Engineer: The target is RsbX, a bacterial phosphoserine phosphatase, and the binder is a 78-residue helical minibinder.

Target sequence: MIRTKHIDISVFQKVKHGNVDCGDSYFYYQEGDYFICVIVDGLGSGTLANESSQAVVNVIKSNPFMSITEMIRLSNHALIGKRGVVLGILQLNLKTEQFTYSSIGNIGLMTINSDGRKRRNIPMSGYLGGYLPKAKVINGTFKTDTIFIMFSDGVLAHELTDRLFDKQSVYEITEAFASKMEPTRDDDTTLAVMKYI

Starting binder: MLSEEEVEEKRAELEDLDEEFLDLEDSKASKEDIKKELSKLKKKVQKVQQEVKDYPQFDKFIEDLLAMIKILSKELSQ

What is the site like?

Analyst: It centres on a basic strand, Arg117, Lys118, Arg119 and Arg120, with Ile122 in the following loop and Ala157 and Thr161 in a helical region nearby. Residues numbered above 100 are the target's, and the rest are the binder's. Every structure and outcome here is a computed prediction, with nothing measured.

Engineer: What comes of mutating glutamate 5 to lysine and aspartate 64 to glutamate?

Analyst: Predicted stability is about the same, so the starting design remains the current lead. Glu64 trades contact with Ala157 for a salt bridge to Arg120. Position 5 has no steady partner either way.

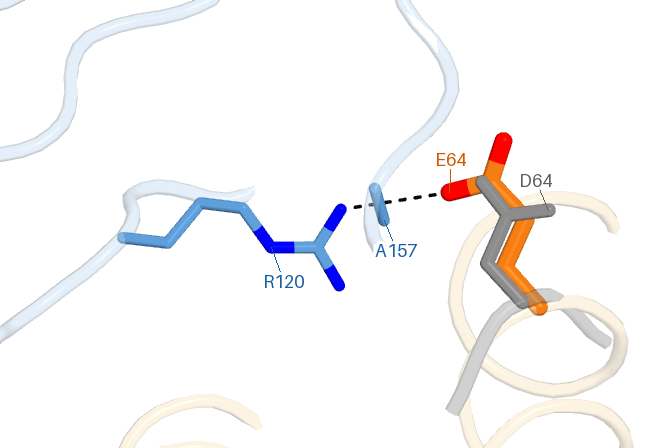
Aspartate 64 to glutamate beside Arg120 and Ala157, with the old side chain gray, the new orange and target residues blue. Throughout, dashed lines are the polar contacts of just the one model drawn; only those that persist from model to model count as bonds in the text.

Engineer: And leucine 22 to phenylalanine, with aspartate 64 to glutamate?

Analyst: This variant is predicted to stabilize the complex and becomes the current lead. Leu22 touches only Lys118, while the larger ring also reaches Met110 and Thr161. Glu64 pairs with Arg120 and keeps Ala157. Since Glu64 brings no gain in the previous variant, phenylalanine is the likelier contributor.

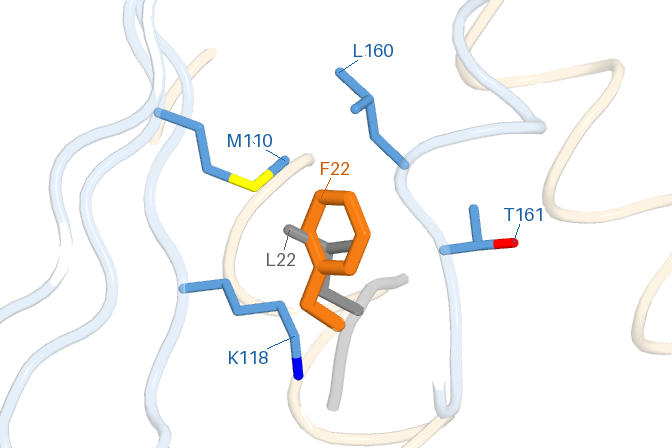
Leucine 22 to phenylalanine among Met110, Lys118, Leu160 and Thr161.

Engineer: Glutamate 15 to leucine and phenylalanine 22 to glutamate?

Analyst: They are predicted to destabilize the complex. Leu15 still touches Ile122 but loses the hydrogen bond to its backbone and the Arg119 salt bridge. Glu22 bonds to the Lys118 backbone but gives up Met110 and Thr161, and the binder shifts position.

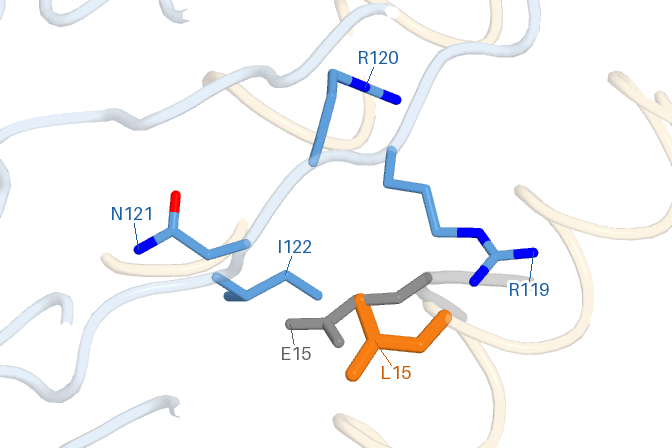
Glutamate 15 to leucine near Arg119, Asn121 and Ile122.

Engineer: What about glutamate 19 to arginine and glutamate 25 to aspartate?

Analyst: Destabilization is predicted. Glu19 pairs with Arg117 and Arg119, whereas arginine puts positive charge beside Arg119, which also loses its bridges to Glu15 and Asp16. That probably outweighs the new bridge from Asp25 to Arg163.

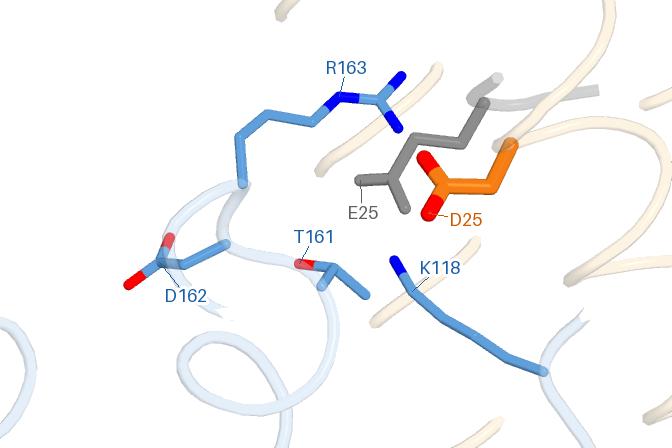
Glutamate 25 to aspartate near Thr161, Asp162 and Arg163.

Engineer: Phenylalanine 61 to tyrosine, with glutamate 64 to aspartate?

Analyst: The complex is expected to be about as stable, so neither is kept. The ring stays against Ile122 and exchanges Arg120 for Pro123. Asp64 swaps the Arg120 bridge for a hydrogen bond to the Ala157 backbone.

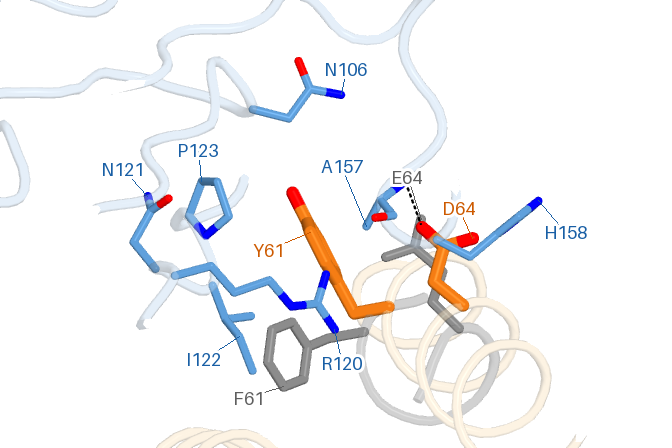
Phenylalanine 61 to tyrosine and glutamate 64 to aspartate, with Arg120, Ile122, Pro123 and Ala157.

Engineer: Aspartate 18 to glutamine and phenylalanine 22 to aspartate?

Analyst: These are predicted to destabilize the complex greatly. The binder cannot be placed reliably, so its new contacts are unknown. Removing both a charge that pairs with Arg120 and the ring against Lys118 is a plausible cause.

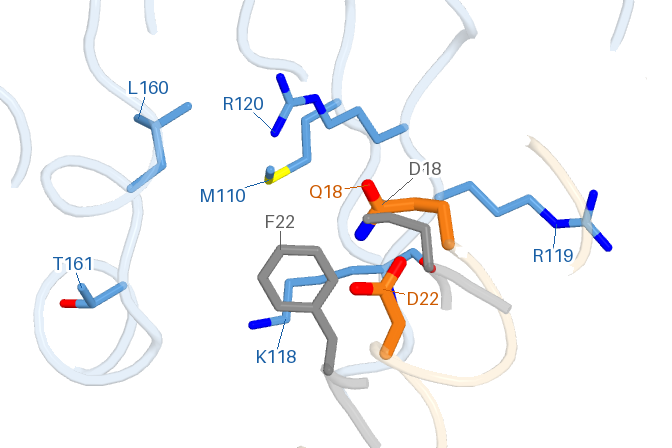
Phenylalanine 22 to aspartate and aspartate 18 to glutamine, with Met110, Lys118, Arg120 and Thr161.

Engineer: How do glutamate 15 to glutamine and serine 39 to lysine fare?

Analyst: Predicted stability holds level, and the current lead stands. Gln15 only grazes the stretch that glutamate engages, and position 39 has no lasting contact. Salt bridges are lost, though new contacts, including Glu25 with Lys118, may compensate.

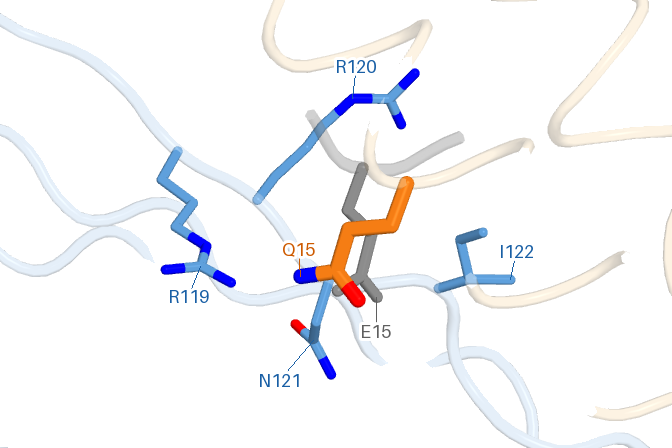
Glutamate 15 to glutamine beside Arg119, Arg120, Asn121 and Ile122.

Engineer: Phenylalanine 58 to isoleucine and phenylalanine 61 to arginine?

Analyst: The prediction is strong destabilization, with no dependable binding arrangement. Both original rings rest against Ile122, and Phe61 also meets Arg120. The mutations probably thin that hydrophobic cover while bringing positive charge to a basic surface.

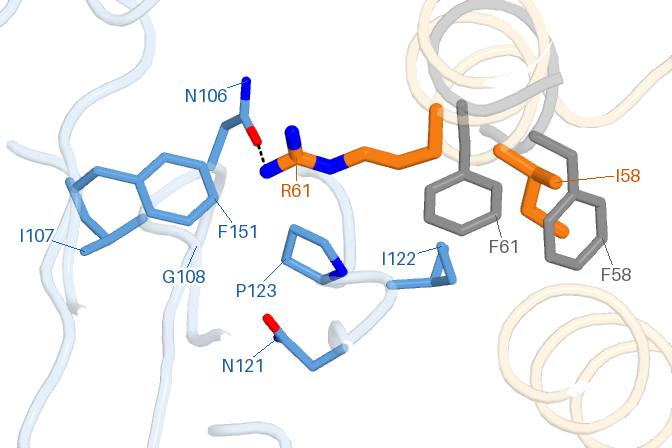
Phenylalanine 61 to arginine and phenylalanine 58 to isoleucine around Asn121, Ile122 and Pro123.

Engineer: Leucine 14 to isoleucine and glutamate 64 to tryptophan?

Analyst: This pair is predicted to destabilize the complex. Position 14 keeps Ile122. Tryptophan spreads onto Phe151, Val155, Leu156 and Leu160 but forfeits the Arg120 salt bridge, so the extra nonpolar contact may not repay the lost charge pairing.

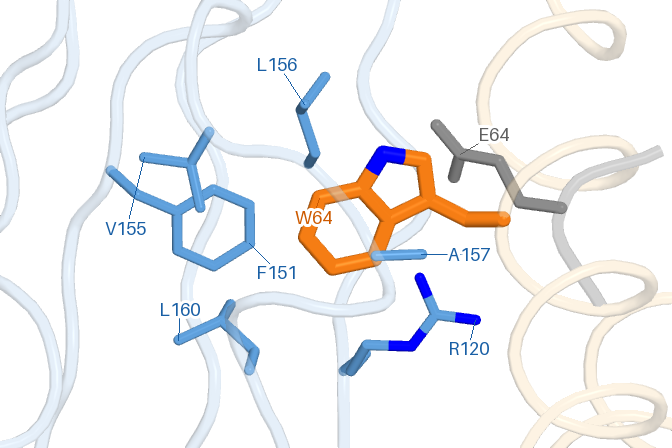
Glutamate 64 to tryptophan among Arg120, Phe151, Val155, Leu156, Ala157 and Leu160.

Engineer: What of glutamate 15 to tyrosine and phenylalanine 22 to tyrosine?

Analyst: They are expected to destabilize the complex. Tyr15 leans on Arg119 without glutamate's salt bridge or its hydrogen bond to Ile122. Tyr22 keeps Met110 and Lys118 but trades Thr161 for Arg120. Either mutation could be responsible.

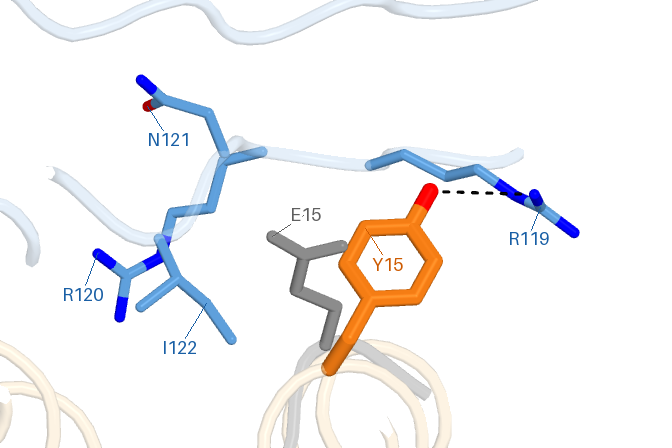
Glutamate 15 to tyrosine near Arg119, Asn121 and Ile122.

Engineer: Glutamate 25 to asparagine and glutamine 57 to methionine?

Analyst: This variant is predicted to stabilize the complex greatly and becomes the current lead. Glu25 sits near the similarly charged Asp162. Neutral asparagine plausibly relieves that repulsion, and it hydrogen-bonds to the backbone of Thr161, a residue Phe21 now meets too. Gln57 skims Ile122 and Met57 has no steady partner, so contacts reveal no role for the methionine, though it may contribute.

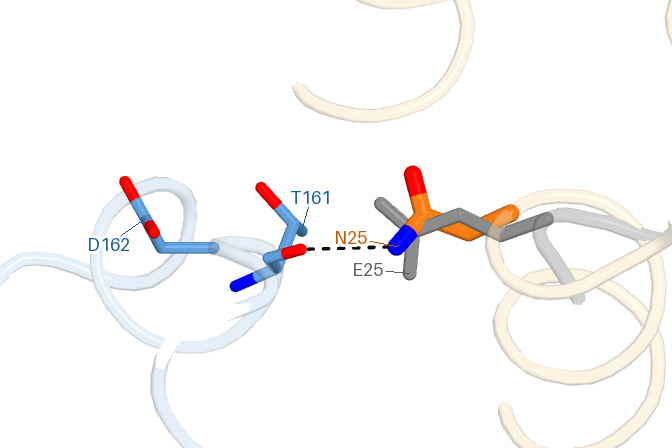
Glutamate 25 to asparagine beside Thr161 and Asp162.

Engineer: Lysine 44 to arginine and leucine 65 to threonine?

Analyst: Stabilization is predicted, and both join the current lead. Neither original residue holds the target, nor does Arg44, and Thr65 only brushes Arg120. Elsewhere Glu15 gains a hydrogen bond to Asn121 and Phe22 reaches Arg120, but the mutated residues' own contacts do not explain the gain.

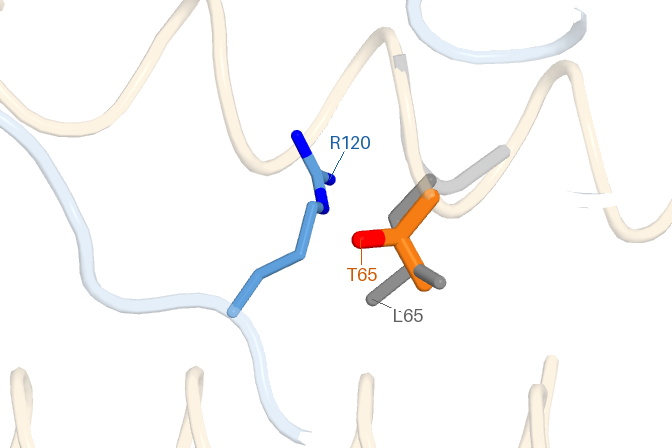
Leucine 65 to threonine near Arg120.

Engineer: And phenylalanine 22 to glutamine, with glutamate 64 to threonine?

Analyst: Together they are predicted to destabilize the complex severely. Gln22 lies against Arg117 and Lys118, abandoning Arg120, Leu160 and Thr161. Thr64 touches Arg120 but has no charge to pair with it. The binder shifts, perhaps because both helices lose a hold.

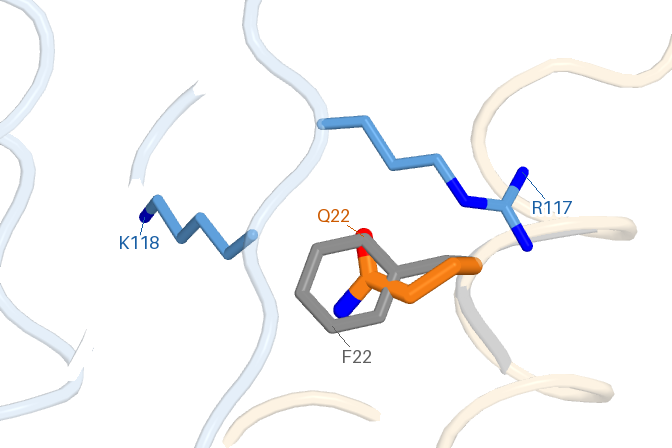
Phenylalanine 22 to glutamine near Arg117 and Lys118, with the old binder overlaid on the new pose.

Engineer: Aspartate 18 to serine and aspartate 26 to serine?

Analyst: A large destabilization is predicted. Asp18 bridges to Arg120, and Asp26 to Lys118 and Arg163. Ser18 hardly reaches Arg120 and Ser26 holds nothing steadily, suggesting that small neutral groups cannot replace this pair of acids.

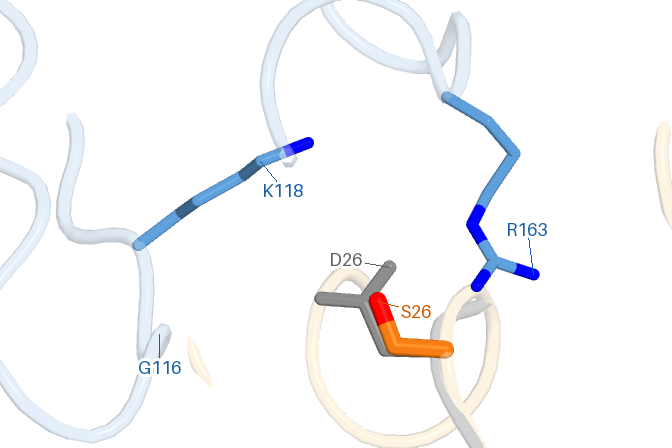
Aspartate 26 to serine near Gly116, Lys118 and Arg163.

Engineer: Aspartate 18 to tyrosine and phenylalanine 58 to tryptophan?

Analyst: These are predicted to destabilize the complex sharply, leaving no trustworthy placement. Tyrosine removes the charge facing Arg120, and tryptophan may fit poorly against Ile122, but their effects cannot be separated.

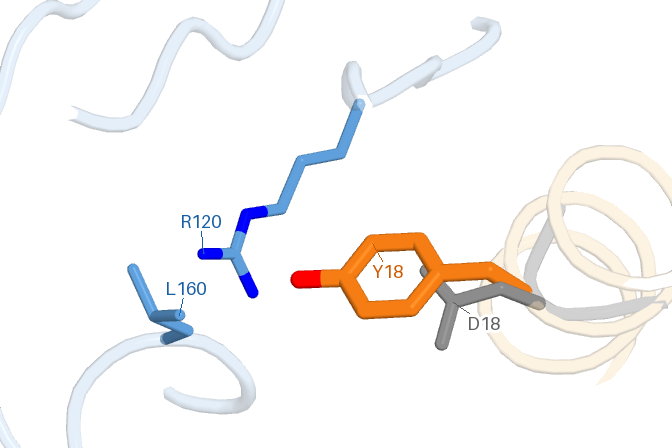
Aspartate 18 to tyrosine beside Arg120 and Leu160.

Engineer: Aspartate 26 to glutamine and phenylalanine 58 to methionine?

Analyst: The variant is predicted to destabilize the complex. Gln26 replaces the Lys118 and Arg163 bridges with a hydrogen bond to the Gly116 backbone, while Met58 loses steady contact with Ile122. Both losses may matter.

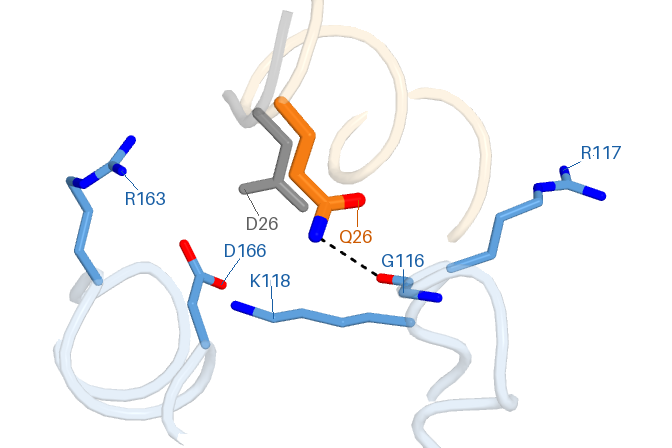
Aspartate 26 to glutamine near Gly116, Lys118 and Arg163.

Engineer: Which design comes out best overall?

Analyst: The one carrying leucine 22 to phenylalanine, glutamate 25 to asparagine, lysine 44 to arginine, glutamine 57 to methionine, aspartate 64 to glutamate and leucine 65 to threonine. Together these are predicted to stabilize the complex greatly relative to the start, with a confidently modelled interface.

Final binder: MLSEEEVEEKRAELEDLDEEFFDLNDSKASKEDIKKELSKLKKRVQKVQQEVKDYPMFDKFIEETLAMIKILSKELSQ

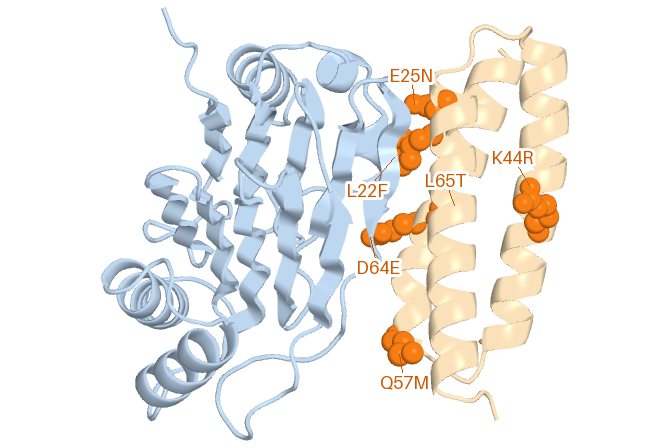
The final complex, with the target pale blue, the binder pale orange and side chains that differ from the start as orange spheres.

Engineer: So what does this target want from a binder?

Analyst: The predictions favor acids facing its basic residues: Asp18 at Arg120, Glu19 at Arg117 and Arg119, and Asp26 at Lys118 and Arg163. Glu15 and Glu64 add salt bridges, though variants with Gln15 or Asp64 hold level. They also favor phenylalanine at 22, between Lys118 and Thr161, phenylalanines at 58 and 61 over Ile122, and neutral asparagine at 25 near Asp162.

Because the mutations come in pairs, these preferences are inferences. The predictions argue against stripping the acids at 18 and 26, putting arginine at 19 or 61, making 22 polar, or replacing the glutamates at 15 and 64 with bulky hydrophobic side chains.